The target was the FKBP-type prolyl isomerase domain of trigger factor, a ribosome-associated chaperone, from Rhodospirillum rubrum. Its binding site combined aromatic side chains from the strands and a helix with several surrounding loops. The binder was a 116-residue nanobody, numbered sequentially rather than by an antibody scheme. All structures here were modeled, so every effect on binding is a prediction, not a measurement.

Target sequence: GDLVVIDFIGKLDGEAFEGGSAEAYDLELGSNSFIPGFEDQLIGATAGEARTVTVSFPEDYPAAHLAGKETVFDVTVKEVKQAVVP

Starting nanobody: QVQLVESGGGLVQPRGSLRLSCAASGFISKIDYMSWYRQAPGKEREMVSTIEMSDGSTNYSDSVKGRFTISRDNAKNTVYLHMNSLKPEDTAVYYCNAMSLLQWPWGQGTQVTVSS

The predicted pose of the binder on its target:
């Protein structure tokens, strides 16, 4: 999948939460390394695009304050890159 | 960029020992749990052992309890699986998994083969 460089801020009930934000993070779409549903919502994004990504934590998630909760990520796609192998 | 790299698999005689390692890098936030799973041919992937990275609490499946030990090195973001008293039924691909807040990656797996 495409490699995207993103900024994002995750919010629970409108408040940013610790560990839910990153700047200039390199993410390979389709790597399945992020919580389910996150990468899928960035498929087809173009550089400079803003997207709202919505993710629900599983009900049995170990962090009780997030278990079963819906969170919203404000994502800015800074770059879309494809890995180039010489 | 999140990555889990397993190592230490191989061919071993029954009643032998192996030590698997899984090194983590590229996580945005603190890793909460690291786990070992295994999958034998024709079977479903099953949990082997889990460790809480903050306090070192461990869990083991009944099939490995008393024979396998999971441990951690938080400075290296690495976990180990010491496997003792190995049996042919322990033959499987062993996968590392980690859970942080947003990132739940799997490793590529390392083959453990216990000769029959």
């Amino acid at each position: 999948g495409d490699l995207v460089v993103i900024d994002f801020i995750g919010k629970l009930d409108g408040e940013a939460f610790e560990g839910g934000s990153a700047e200039a993070y390199d993410l390979e779409l389709g790597s399945n390394s992020f919580i389910p549903g996150f990468e899928d919502q960035l498929i087809g994004a173009t550089a400079g695009e803003a997207r709202t990504v919505t993710v629900s934590f599983p009900e049995d998630y170990p962090a009780a304050h997030l278990a079963g909760k819906e969170t919203v990520f404000d994502v800015t796609v800074k770059e879309v890159k494809q890995a180039v192998v010489p | 960029q999140v990555q889990l790299v397993e190592s230490g698999g191989g061919l071993v005689q029954p009643r032998g020992s192996l030590r698997l390692s899984c090194a983590a890098s590229g996580f945005i936030s603190k890793i909460d749990y690291m786990s070992w799973y295994r999958q034998a041919p024709g079977k479903e992937r099953e949990m082997v052992s889990t460790i809480e990275m903050s306090d070192g609490s461990t869990n083991y499946s009944d099939s490995v309890k008393g024979r396998f030990t999971i441990s951690r090195d938080n400075a290296k973001n690495t976990v180990y699986l010491h496997m003792n008293s190995l049996k042919p039924e322990d033959t499987a691909v062993y996968y590392c998994n980690a859970m942080s807040l947003l990132q739940w990656p799997w490793g590529q797996g390392t083959q453990v083969t216990v000769s029959s």

Each design was made from, and compared with, the best one so far, called the reference. Changed residues always belong to the nanobody, and the partners they touch belong to the target.

The first design changed Pro105 to Thr in CDR3, where the proline rested against target Ser33. Computed binding went down sharply, and no reliable pose emerged. Proline restricts the backbone, so it may have held the loop in shape.

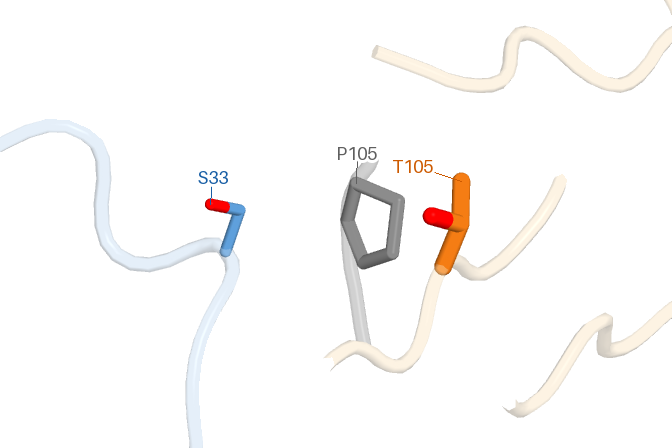
Pro105 to Thr beside target Ser33, with the old side chain gray, the new one orange and target residues blue. Each close-up shows one of several predicted models, with close polar atoms joined by dashes; a bond that most other predictions lack is treated as absent in the text.

Next came Gly26 to Leu in CDR1, with Leu102 to Phe and Trp104 to Tyr in CDR3. Gly26 had a backbone hydrogen bond to target Tyr25. Leu102 lay against Phe8, Gly20, Phe34 and Phe73, and Trp104 against Ile35, Pro36, Pro58 and Tyr61; their backbones bonded to Ile35 and Ser33, respectively. The design scored far below the reference. Without a dependable pose, no single change could be blamed.

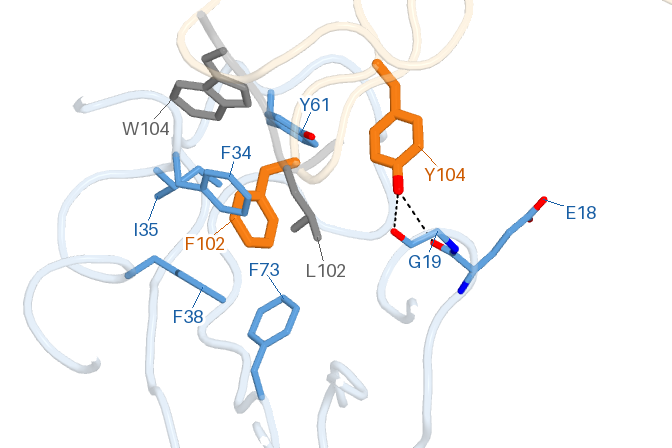
Leu102 to Phe and Trp104 to Tyr near target Phe34, Ile35, Tyr61 and Phe73.

Ile28 to Trp, Ser100 to Met and Trp104 to Asn followed. Ile28 in CDR1 had touched target Phe8, Ala22, Tyr25 and Phe34, while Ser100 in CDR3 made a backbone hydrogen bond to Tyr61. The combination was predicted to destabilize the complex greatly, and its placement was uncertain. Asparagine probably could not replace the tryptophan's broad nonpolar face.

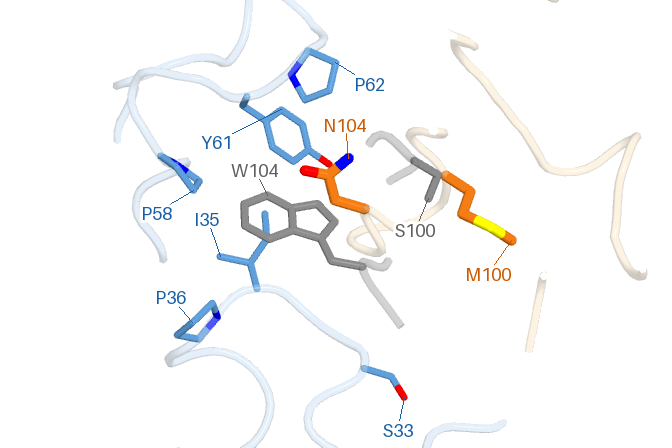
Trp104 to Asn and Ser100 to Met near target Ile35, Pro36, Pro58 and Tyr61.

Another design combined Gly26 to Arg, Leu101 to Phe and Gln103 to His. In CDR3, Leu101 had contacted target Phe17, Gly19 and Leu66 and bonded through its backbone to Tyr61. Gln103 touched Phe34 and, like Gly26, hydrogen-bonded to Tyr25. Computed binding went down, with no trustworthy pose to show why.

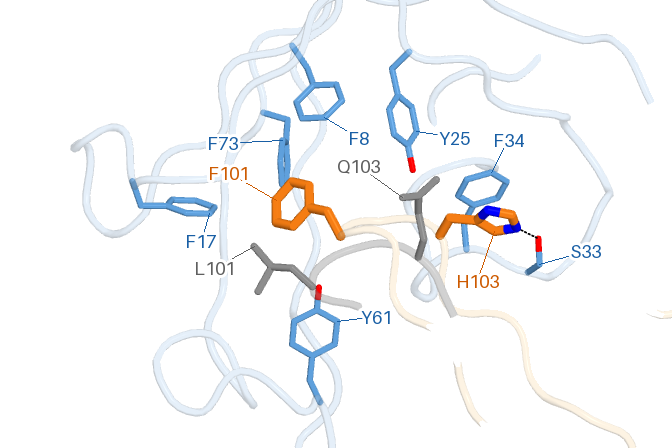
Leu101 to Phe and Gln103 to His near target Phe17, Tyr25, Phe34 and Tyr61.

Met99 to Ala shortened a CDR3 side chain that lay on target Tyr61 and Pro62. This design scored above the reference and replaced it. Ala99 still touched Tyr61, but the nanobody shifted. Its Tyr33 reached target Ala63, and its framework Tyr37 met Asp60 and hydrogen-bonded to that residue's backbone. Meanwhile, Gly26 and Ile28 let go of Tyr25, and Ile28 also left Phe8. Removing bulk probably let the nanobody settle closer to the target's Asp60–Ala63 loop.

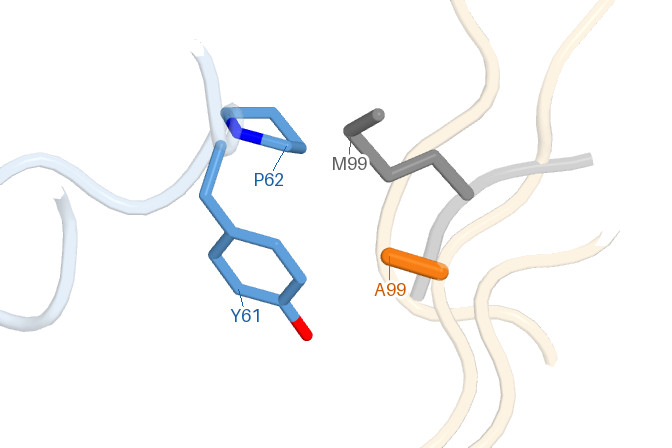
Met99 to Ala beside target Tyr61 and Pro62.

With Ala99 carried forward, Gln103 to Ile altered a residue that now leaned only on target Phe34. Computed binding was essentially unchanged, and the reference stayed. Ile103 touched both Tyr25 and Phe34, while the nanobody's Leu101 traded Tyr25 for Phe8 and Phe17. Position 103 apparently did not need a polar side chain.

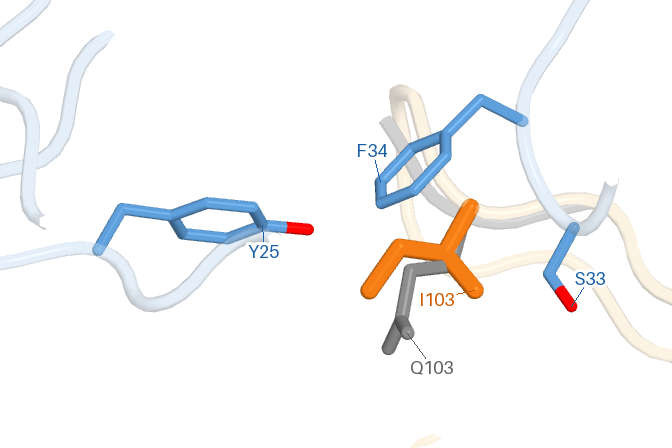
Gln103 to Ile near target Tyr25, Ser33 and Phe34.

Tyr33 to Ser in CDR1 came with Thr50 to Leu in CDR2 and Leu101 to Phe. Tyr33 had covered target Pro62 and Ala63, Thr50 grazed Pro62, and Leu101 sat against Tyr25. These changes were expected to reduce affinity. In a shifted pose, Leu50 met Pro62, the new serine hardly reached it, and Phe101 lay on Glu18 and Gly19. Target Asp60 lost both its contacts with nanobody Tyr37 and a salt bridge with nanobody Arg45, which may have outweighed the gains.

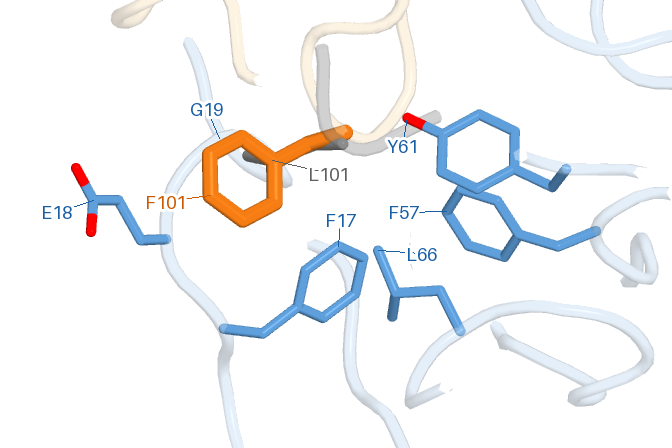
Leu101 to Phe near target Glu18, Gly19 and Tyr61, with the old binder laid onto the new pose.

The next design carried Lys30 to Asp, Gln103 to Arg and Trp104 to Arg. Lys30 in CDR1 had no lasting partner, Gln103 touched target Phe34, and Trp104 lay on Pro58 and Tyr61. Computed binding fell steeply, leaving no credible pose. Putting a charge in the tryptophan's largely nonpolar seat was a plausible cause, though not an isolated one.

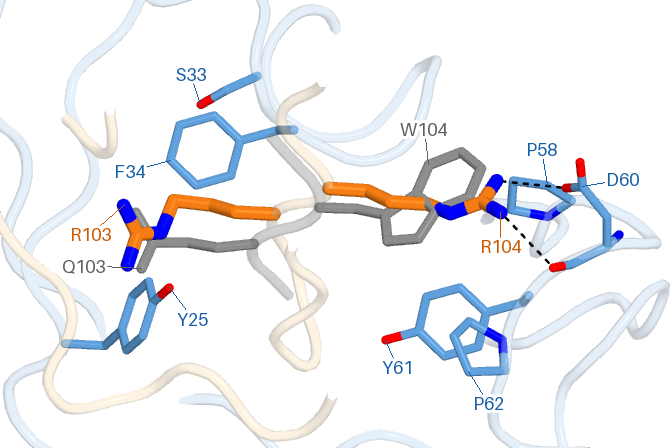
Trp104 to Arg and Gln103 to Arg near target Tyr25, Phe34, Pro58 and Tyr61.

Ser54 to Gly, Leu102 to Pro and Trp104 to Tyr were then combined. Ser54 in CDR2 made no steady contact, Leu102 nestled among target Phe8, Phe34, Phe38 and Phe73, and Trp104 lay on Pro58 and Tyr61. The design scored below the reference. Pro102 no longer reached Phe38, while Tyr104 kept the tryptophan's partners and added Ile35. Both retained their backbone hydrogen bonds, so the contacts did little to explain the drop.

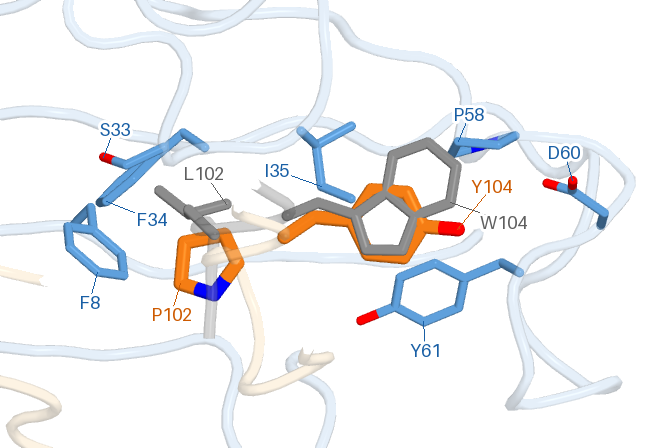
Trp104 to Tyr and Leu102 to Pro near target Phe8, Phe34, Ile35 and Tyr61.

Ser35 to Arg in CDR1 accompanied Leu101 to Pro and Pro105 to Gly. The old residues had brushed target Pro62, touched Tyr25 and rested on Ser33, respectively. A large destabilization of the complex was predicted, and the pose was unresolved. Moving a proline within CDR3 may have distorted the loop, and replacing Pro105 had already been costly by itself.

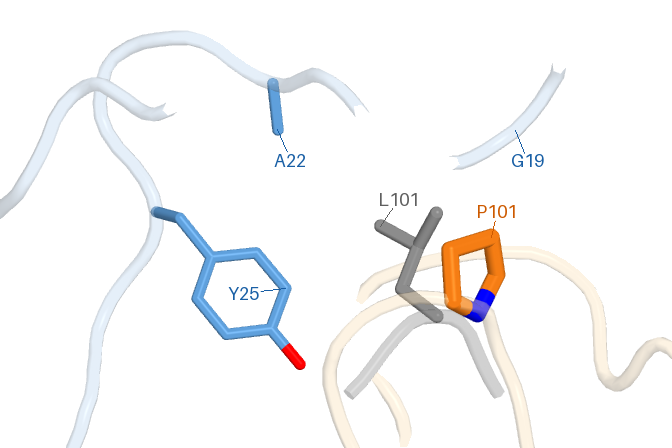
Leu101 to Pro near target Gly19, Ala22 and Tyr25, with the variant laid onto the earlier design's pose.

Tyr33 to Asp, Ala99 to Asn and Leu101 to Ile altered the residues touching target Pro62 and Ala63, Tyr61, and Tyr25, in that order. The design scored far below the reference and could not be placed reliably. Two polar groups now stood where nonpolar surfaces had met, which may have been unfavorable.

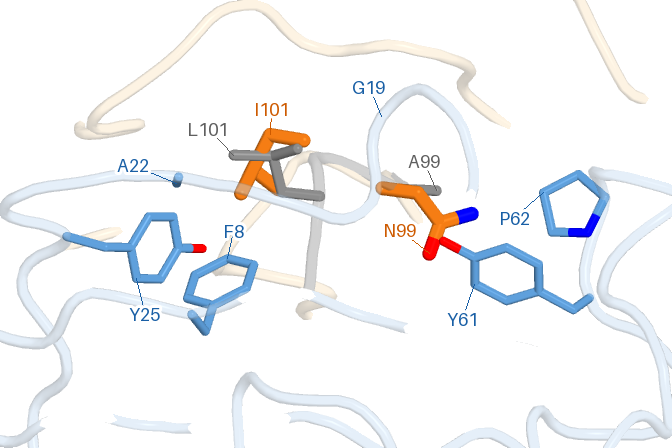
Leu101 to Ile and Ala99 to Asn near target Tyr25, Tyr61 and Pro62, with the variant laid onto the earlier design's pose.

Thr50 to Gln and Ser100 to Asn joined Leu101 to Arg. Thr50 and Ser100 had only skimmed target Pro62 and Tyr25, respectively, while Leu101 leaned on Tyr25. Computed binding went down. Gln50 met Pro62, Asn100 grazed Tyr61, and Arg101 hydrogen-bonded to Glu18, Tyr61 and His65. However, the pose shifted and nanobody Tyr37 and Arg45 again lost Asp60, a loss the new bonds apparently did not repay.

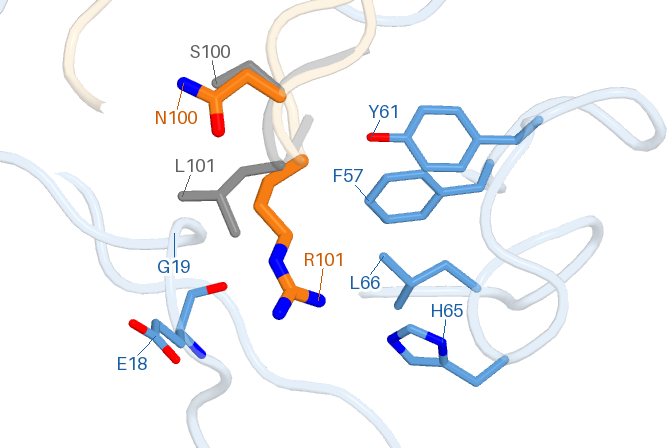
Leu101 to Arg and Ser100 to Asn near target Glu18, Tyr61 and His65, with the old binder laid onto the new pose.

Ala99 to Ile, Leu101 to Ser and Leu102 to Val changed the CDR3 residues facing target Tyr61, Tyr25 and the phenylalanine cluster. This set was expected to reduce affinity substantially. Ile99 still touched Tyr61, Ser101 hydrogen-bonded to Glu18 and Tyr61, and Val102 kept all four phenylalanines. Yet the nanobody moved and lost its Asp60 contacts, perhaps partly because bulk had returned at position 99.

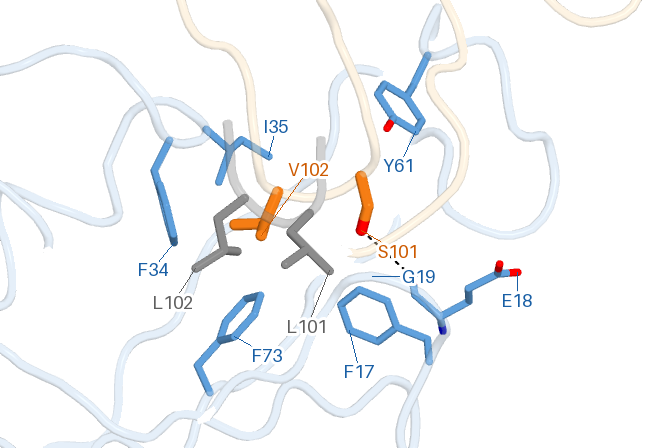
Leu102 to Val and Leu101 to Ser near target Glu18, Phe34, Tyr61 and Phe73.

Asp55 to Ser, Leu101 to Gly and Gln103 to Arg came next. Asp55 in CDR2 had no regular partner, Leu101 touched target Tyr25, and Gln103 touched Phe34. The trio was predicted to stabilize the complex and became the reference. Ser55 remained unengaged, Gly101 made a backbone hydrogen bond to Tyr61, and Arg103 lay against Tyr25 and Phe34. The nanobody's Leu102 also gained a backbone bond with Gly19, although Pro105 left Ser33. Glycine may have let the loop fit more closely, and arginine's long side chain suits aromatic faces, but neither was tested alone.

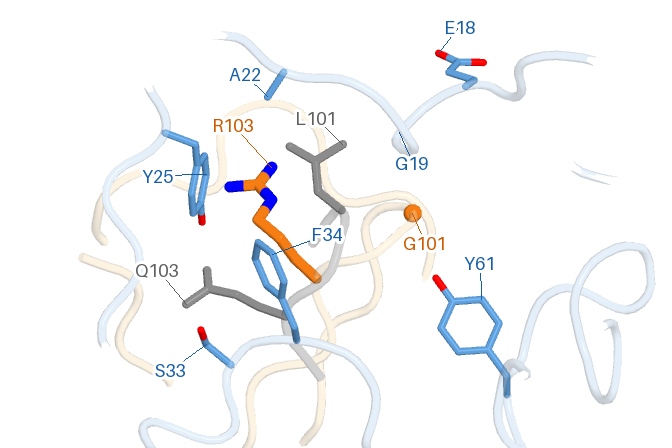
Leu101 to Gly and Gln103 to Arg near target Gly19, Tyr25, Phe34 and Tyr61.

On this background came Tyr33 to Gly, Thr50 to Leu and Leu102 to Val. Tyr33 and Thr50 both contacted target Pro62, Tyr33 also reached Ala63, and Leu102 met Ile35 and the four phenylalanines. The design scored below the reference. Leu50 and Val102 kept the old partners, but Gly33 scarcely reached Pro62. Nanobody Asp32 picked up Tyr61 and Ala63, while Tyr37 bonded differently to Asp60 and Arg45 lost its salt bridge. Removing the ring over Pro62 probably contributed.

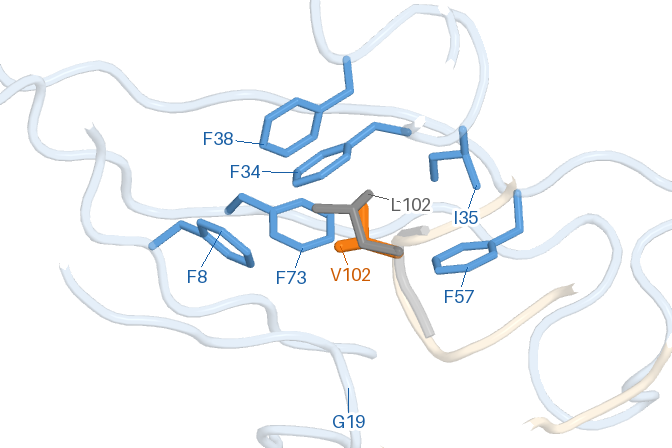
Leu102 to Val among target Phe8, Phe34, Ile35, Phe38 and Phe73.

Ser35 to His, Gly101 to Asp and Leu102 to Met followed. Ser35 had brushed target Pro62, Gly101 bonded to Tyr61, and Leu102 occupied the aromatic pocket. Computed binding went down by a wide margin, with no convincing pose. A charge at the pocket's edge may have been costly, but the changes could not be separated.

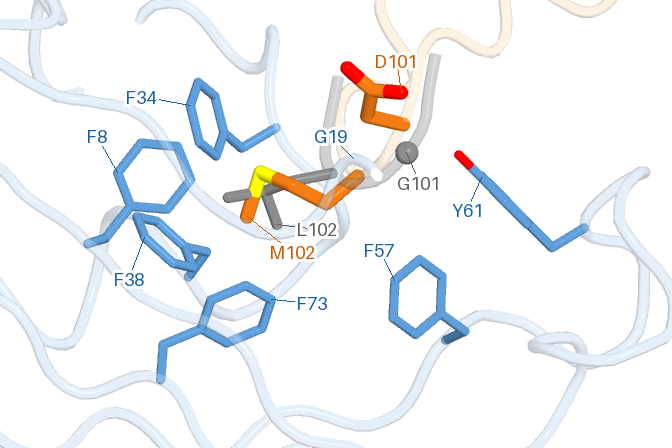
Leu102 to Met and Gly101 to Asp near target Phe8, Gly19, Phe34 and Tyr61.

Tyr33 to Phe, Ser100 to Thr and Arg103 to Tyr were made together. Tyr33 had covered target Pro62 and Ala63, Ser100 grazed Gly19 and Tyr61, and Arg103 lay on Tyr25 and Phe34. The changes were expected to reduce affinity. Both new rings kept the old partners, and Thr100 made a backbone bond to Tyr61. However, nanobody Tyr37 lost Asp60 and Thr50 lost Pro62, suggesting a looser hold on that loop.

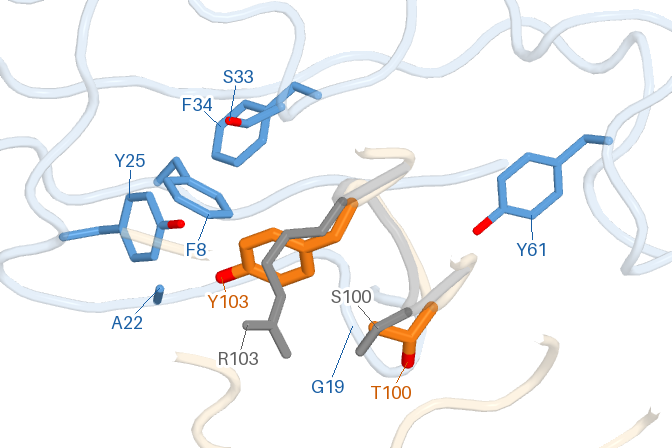
Arg103 to Tyr and Ser100 to Thr near target Gly19, Tyr25, Phe34 and Tyr61.

Ile28 to Thr and Ser29 to Asp were paired with Leu102 to Pro. Neither CDR1 residue now had a steady contact, whereas Leu102 filled the pocket and made backbone bonds with target Gly19 and Ile35. Computed binding went up, making this the reference. Thr28 stayed free, Asp29 just brushed Ala22 and Tyr25, and Pro105 regained Ser33. Pro102 kept every pocket partner and the Ile35 bond but, lacking an amide hydrogen, gave up the Gly19 bond. It may have stiffened the loop usefully. Since it had also appeared in a poorer design, any benefit probably depended on its neighbors, or the gain came from CDR1.

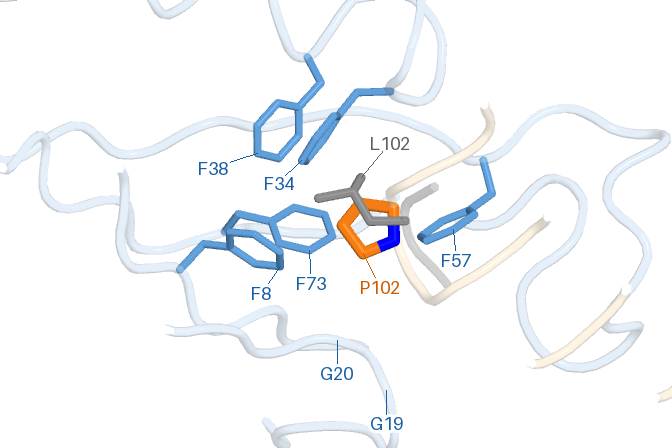
Leu102 to Pro among target Phe8, Phe34, Phe38, Phe57 and Phe73.

That design was the best overall, scoring far above the start with a confidently modeled interface. It carried Thr28, Asp29, Ser55, Ala99, Gly101, Pro102 and Arg103.

Final nanobody: QVQLVESGGGLVQPRGSLRLSCAASGFTDKIDYMSWYRQAPGKEREMVSTIEMSSGSTNYSDSVKGRFTISRDNAKNTVYLHMNSLKPEDTAVYYCNAASGPRWPWGQGTQVTVSS

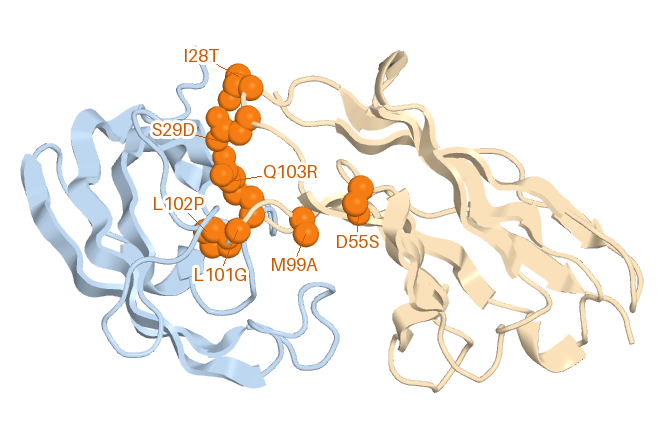
The whole final complex, with the target pale blue, the nanobody pale orange and side chains that differ from the start as orange spheres.

The predictions favored a CDR3 that placed a compact nonpolar residue, proline or leucine, at position 102 among target Phe8, Phe34, Ile35, Phe38 and Phe73. Trp104 covered target Ile35, Pro36, Pro58 and Tyr61, and the backbones of nanobody residues 101, 102 and 104 bonded to Tyr61, Ile35 and Ser33. Alanine at 99 was the only improvement traced to a single change. Glycine at 101 and arginine at 103, the latter against target Tyr25 and Phe34, were favored in combination. Outside CDR3, nanobody Tyr33 and Thr50 held target Pro62, and Tyr37 held Asp60.

The predictions argued against replacing Pro105, enlarging Ala99 or giving up the Asp60 contacts in exchange for new ones elsewhere. Every design that replaced Trp104 or Tyr33 also scored lower, although those changes were never made alone.